Student: How does a small protein grip a surface where oily side chains lie among charged ones and exposed backbone? The target is a PIN domain-containing protein from Hyphomicrobiales, and its partner is a 91-residue minibinder.

The target sequence is: MIGHELREFVDRVMEKRAIDDQDTKMLQREILVDSVMTRDVIDVLIALDRAVVATSASFANYLVTLVVDFAVWESRPTGVIDREKAHWLVTTLSAGEGPTETARRIAFEIVREADRCDEMLIAFAMRKSTFMVPGERLERVLRTN

The starting binder is: SKRIDAFEAIKASFKEELAKVETPSSIKSLGSEYKKAFVDLAFAFLKELDDDSEELKELEKAAIEILTGMEELFFAKYNKKSEELAKRLFN

The predicted pose of the binder on its target:
């Protein structure tokens, strides 16, 4: 379940087909500032990165930091990516037409940061040719909230 | 290959240095240092190779196997030394 402000943000950036530095500051400082981070929010932001081709470096950097902190340090078990978390991460990072460059960066940074990772995530991060068949859909994620 | 030899050298060095540390904090610090070094090297090597090459496939498999092995070595010693410390504190 995602909040009204995040849904409006998603609609706006999807219409203009870009996420710039100002959008990233609004997301960080106004939309997510008081939010409890959840997998639903993370899934939406990763899907947005996949859907919008024109994204700024600041958005990519923010998204990497947000997902790494959540996956490794804010969700249980802390410091560990167990099988269940690895399955969620691989699923959400590889949806649609396969992982974006930012999604691959997220996977590498999680493996780098965590004390221990399930082999599923290590394999995902290390395989350069891991792509989904074209046609996977962002709408499925947004429809189910 | 020379790249896989470099991975094996990092693991061998980790195993050697791991034998020299005995506290949970030093074990965790060493493990973190070596894992980050391995992942950074793996990323650099994977970016150098053509997407469809056999060398890339071999490197991917080796990176997964070797990093997993390094994490197993770390976890085994970290848990053993953490348990030993806890037992001493109970006495």
């Amino acid at each position: 379940m995602i909040g009204h402000e995040l849904r409006e943000f998603v609609d706006r950036v999807m219409e203009k087909r870009a996420i710039d530095d100002q959008d990233t500051k609004m997301l960080q400082r106004e939309i997510l500032v008081d939010s409890v981070m959840t997998r639903d929010v993370i899934d939406v932001l990763i899907a947005l990165d996949r859907a919008v081709v024109a994204t700024s470096a600041s958005f990519a950097n923010y998204l990497v930091t947000l997902v790494v902190d959540f996956a490794v340090w804010e969700s249980r078990p802390t410091g560990v990516i167990d099988r269940e978390k690895a399955h969620w991460l691989v699923t959400t990072l590889s949806a649609g037409e396969g992982p974006t460059e930012t999604a691959r960066r997220i996977a590498f940074e999680i493996v780098r940061e965590a004390d221990r990772c399930d082999e599923m995530l290590i394999a995902f991060a290390m395989r350069k040719s891991t792509f989904m068949v074209p046609g996977e859909r962002l709408e499925r994620v947004l429809r189910t909230n | 290959s020379k790249r896989i030899d470099a991975f094996e050298a990092i693991k061998a060095s980790f195993k050697e240095e791991l034998a020299k540390v005995e506290t949970p904090s030093s074990i965790k610090s060493l493990g973190s240092e070596y894992k980050k070094a391995f992942v950074d090297l793996a990323f650099a090597f994977l970016k150098e190779l053509d997407d469809d090459s056999e060398e890339l496939k071999e490197l991917e498999k080796a990176a997964i196997e070797i990093l997993t092995g390094m994490e197993e070595l770390f976890f085994a010693k970290y848990n053993k030394k953490s348990e030993e410390l806890a037992k001493r504190l109970f006495n």

Tutor: It has to cover nonpolar surface without stranding polar groups away from water. Here the binder's second and third helices face a site that includes the target's hydrophobic F108, V111 and M126 and its charged R112, D115, R127 and K128. All structures and binding outcomes here are computed, not measured.

Student: The opening round is L56→F, in the binder's third helix. What happens?

Tutor: Predicted binding is greatly improved, and the swap is kept. Leucine lies against target K128, whereas phenylalanine rests on R127. The broad ring may suit arginine's flat surface, but contacts also shift farther away: binder V39 gains target F108 and V111, while binder A42 loses M126. The benefit may therefore include a reseating of the binder.

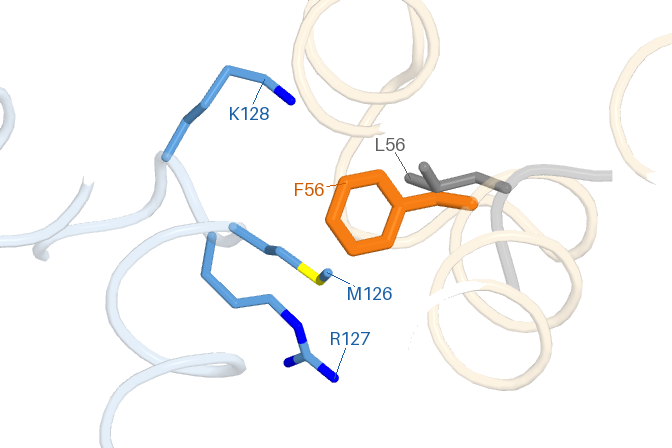
L56→F beside target M126, R127 and K128, with the old binder laid onto the new pose, the old side chain gray, the new one orange and target residues blue. Here and below, any dashes link polar atoms that lie close in one sampled model; the description keeps to bonds found in a majority of the models.

Student: What about L46→A, in the second helix?

Tutor: It improves predicted binding and is carried forward. Alanine gives up leucine's contact with target M126 but retains the backbone hydrogen bond to K128. Binder L59 and A63 now meet M126, so removing bulk may let the third helix settle against that methionine.

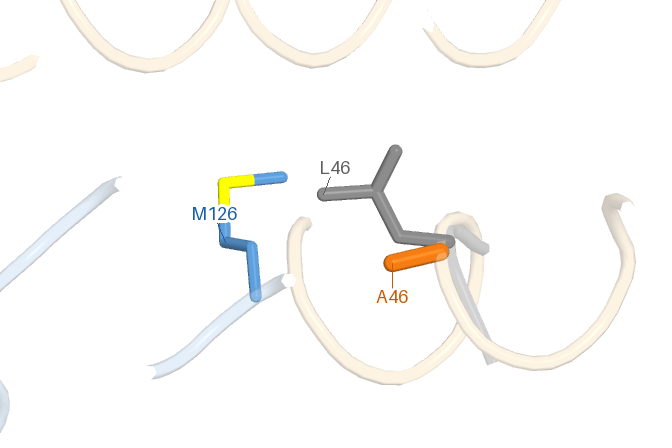
L46→A beside target M126.

Student: And K36→A?

Tutor: Predicted binding is unchanged, so K36 stays. The lysine sits near target R112, a like charge, but also forms a salt bridge with E113. Alanine still touches R112, and losing a repulsion along with an attraction may roughly cancel out.

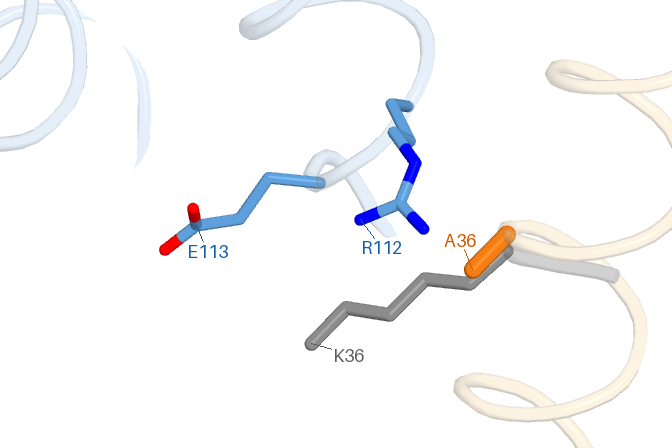
K36→A with target R112 and E113.

Student: Does K28→R, earlier in that helix, make a difference?

Tutor: It leaves predicted binding about the same and is not kept. Either side chain forms a salt bridge with target D115, so arginine seems to offer nothing extra here.

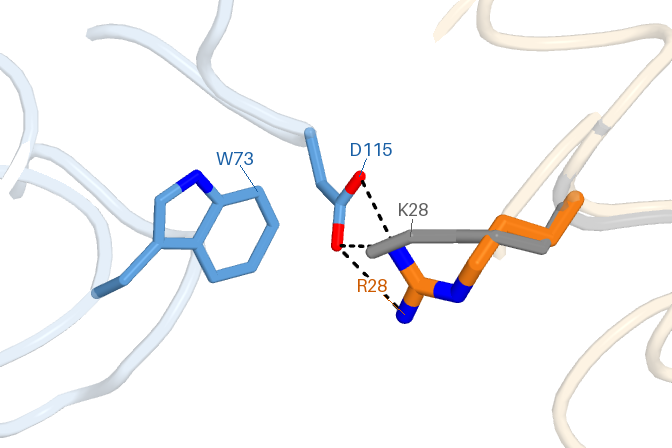
K28→R with target W73 and D115.

Student: How does E71→D fare in the third helix?

Tutor: Predicted binding holds steady, and E71 remains. Glutamate lies against target R116 and hydrogen-bonds to the backbone of C117, while the shorter aspartate hardly reaches that loop. The contacts don't explain why this loss costs so little.

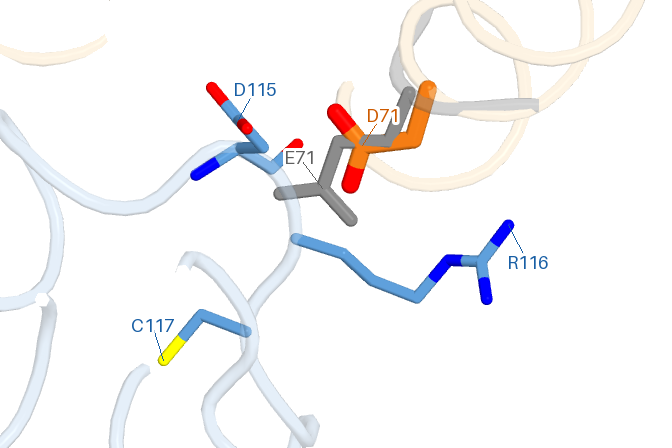
E71→D near target D115, R116 and C117.

Student: What does A63→F do?

Tutor: Predicted binding is essentially unchanged, so alanine stays. The ring keeps the contact with target M126 and adds I122, but binder L59 and L67 lose their respective contacts with those residues. It appears to replace packing that its neighbours already supply.

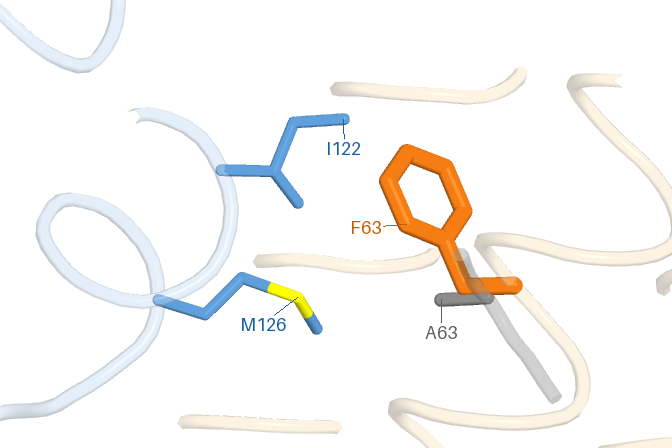
A63→F with target I122 and M126.

Student: Back on the second helix, what comes of K35→R?

Tutor: This round improves predicted binding, and R35 joins F56 and A46 in the best design so far. Lysine hydrogen-bonds to the target backbone at V111 and A114. Arginine does too, while also bonding to the backbone of D115 and resting against A114. Its guanidinium group spreads hydrogen-bond donors over a wider span, which probably suits this run of carbonyl oxygens.

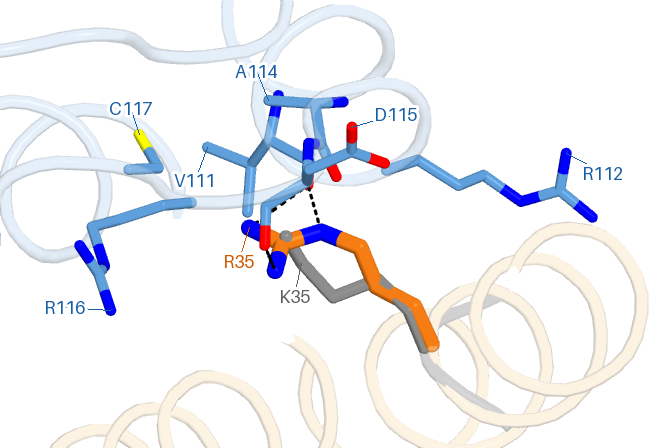
K35→R with target V111, R112, A114, D115, R116 and C117.

Student: What if F43→Y adds a hydroxyl to that helix's phenylalanine?

Tutor: There is no real change in predicted binding, and F43 stays. Phenylalanine touches target F108, A125 and M126, and tyrosine retains only F108. Binder A46 and E60 pick up contact with M126, perhaps compensating.

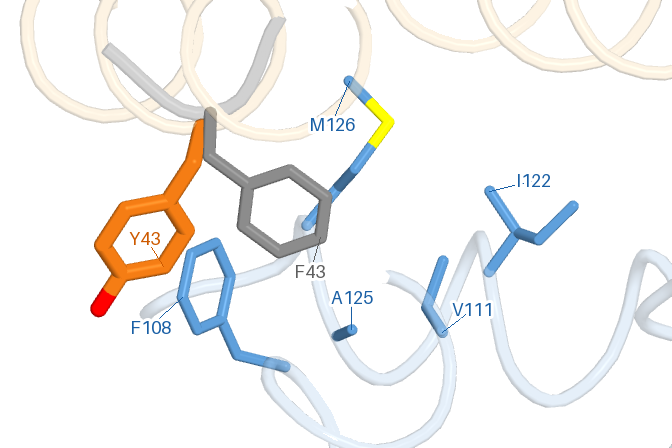
F43→Y with target F108, V111, I122, A125 and M126.

Student: And R35→T?

Tutor: Predicted binding is reduced, so arginine is retained. Threonine touches target R112 but makes none of the backbone hydrogen bonds to V111, A114 and D115. Taken with lysine's result, this suggests that the position rewards a long, positive side chain able to deliver donors to that backbone.

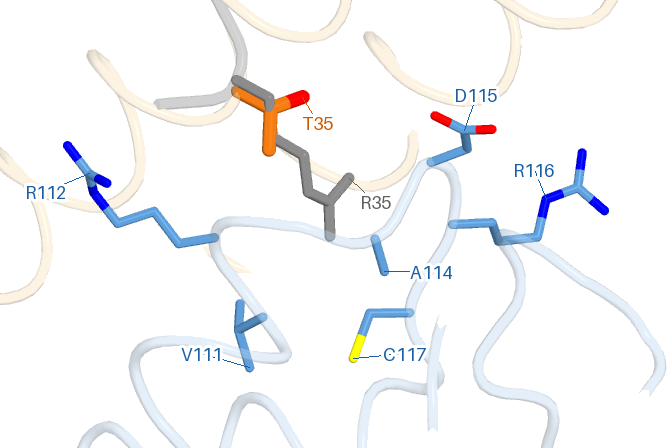
R35→T with target V111, R112, A114, D115, R116 and C117.

Student: How does F43→V compare with the best design so far?

Tutor: The two are level in predicted binding, and the swap is set aside. Valine holds on to target F108 while losing A125 and M126. Binder A42, A46 and E60 all gain contact with M126, which may make up for the smaller side chain.

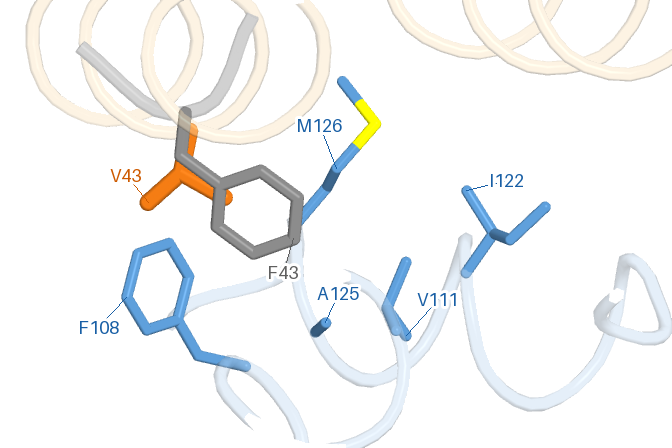
F43→V with target F108, V111, I122, A125 and M126.

Student: One helical turn away, what about V39→D?

Tutor: It sharply reduces predicted binding, and valine stays. V39 nestles against target F108, V111 and R112. With aspartate, the binder cannot be placed reliably, so its new contacts are unknown. A likely cause is the cost of stripping water from a carboxylate in a largely nonpolar spot, even with an arginine nearby.

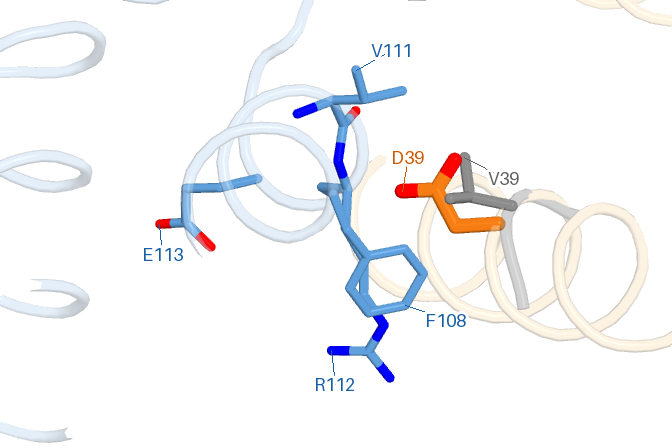
V39→D, with the variant laid onto the earlier design's pose, beside target F108, V111, R112 and E113.

Student: What is the result of F43→M?

Tutor: Predicted binding is unchanged, and the swap is not adopted. Methionine reaches the same target residues as phenylalanine: F108, A125 and M126. A flexible nonpolar chain can apparently stand in for the ring.

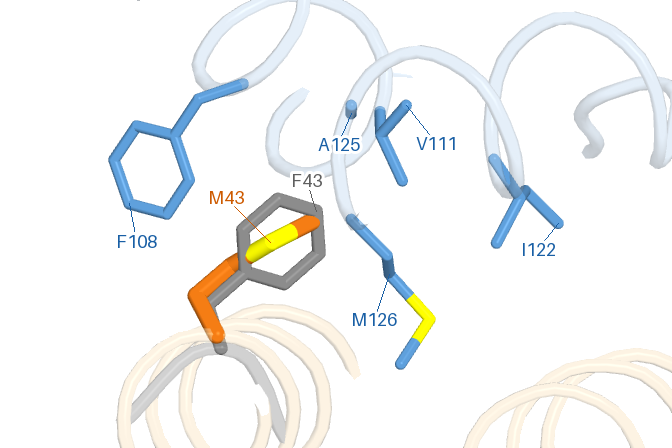
F43→M with target F108, V111, I122, A125 and M126.

Student: And F74→Y, in the third helix?

Tutor: Predicted binding stays much the same, so F74 remains. Both rings lie against target D115, and the added hydroxyl shows no new hydrogen bond to the target.

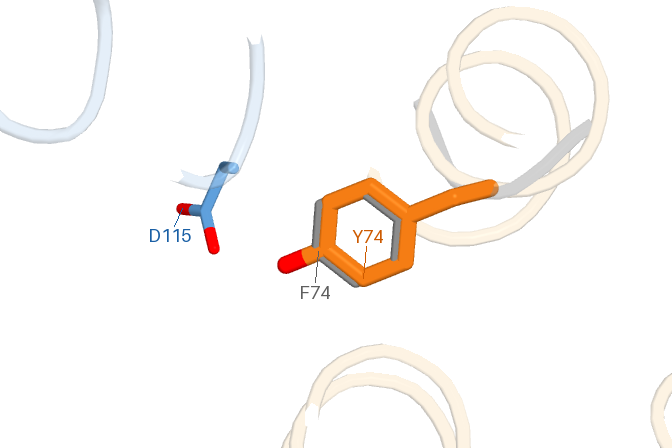
F74→Y beside target D115.

Student: E33→R reverses a charge on the second helix. What follows?

Tutor: The reversal leaves predicted binding unchanged and is not carried forward. Neither side chain makes a lasting contact with the target, which probably explains the indifference.

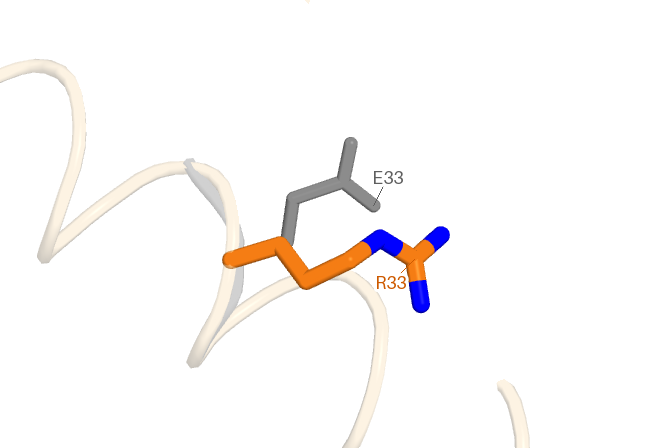
E33→R, with the old binder laid onto the new pose and no target residue close enough to draw.

Student: How about F43→L?

Tutor: Predicted binding is comparable, so phenylalanine stays. Leucine keeps target F108 but lets go of A125 and M126, while binder A46 and E60 gain M126. Every residue tried at this position touches F108, which may matter more than its exact shape.

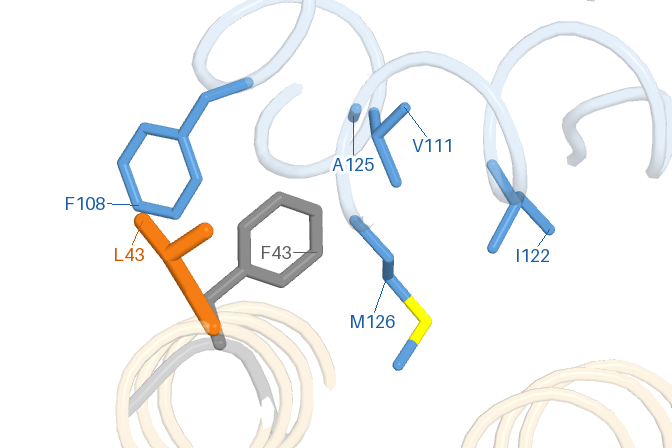
F43→L with target F108, V111, I122, A125 and M126.

Student: What happens with E60→K, in the third helix?

Tutor: This round shows no appreciable change in predicted binding, and E60 is retained. Glutamate touches target A123 and forms a salt bridge with R127. Lysine loses the bridge, keeps A123 and adds M126. Either the new packing offsets the loss, or the bridge contributes little.

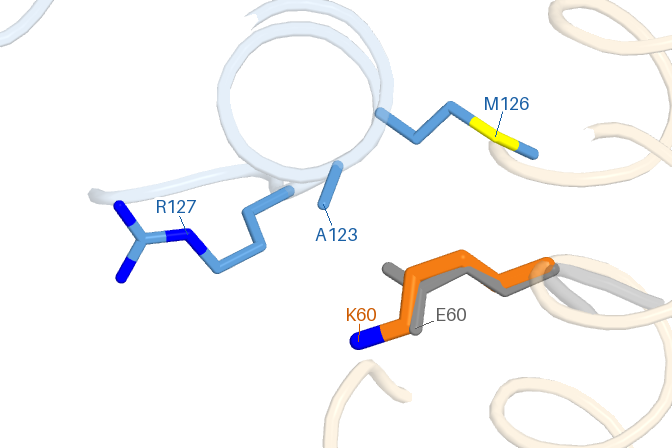
E60→K with target A123, M126 and R127.

Student: Which design ranks highest overall?

Tutor: The one carrying L56→F/L46→A/K35→R. Its predicted binding is greatly improved over the start, and its interface is modelled with confidence.

Its sequence is: SKRIDAFEAIKASFKEELAKVETPSSIKSLGSEYRKAFVDLAFAFAKELDDDSEEFKELEKAAIEILTGMEELFFAKYNKKSEELAKRLFN

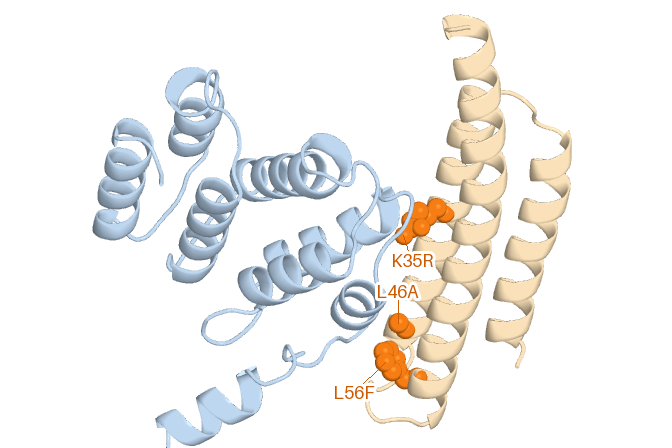
The whole final complex, with the target pale blue, the binder pale orange and the side chains from L56→F/L46→A/K35→R as orange spheres.

Student: So what does this target want from a binder?

Tutor: On the binder's second helix, the predictions favor arginine at 35 to bond with the target backbone at V111, A114 and D115, and nonpolar valine at 39 against F108, V111 and R112. They prefer small alanine to leucine at 46, and an aromatic ring at 56 on the third helix, against target M126 and R127. Position 43 accepts varied, largely hydrophobic side chains that reach target F108.

Around these, binder K28, D40, D51 and E60 form modelled salt bridges with target D115, R112, K128 and R127, respectively. The swaps at 28 and 60 make little difference, and 40 and 51 are untested. What the predictions argue against is a short side chain at 35 and, above all, a negative charge at 39.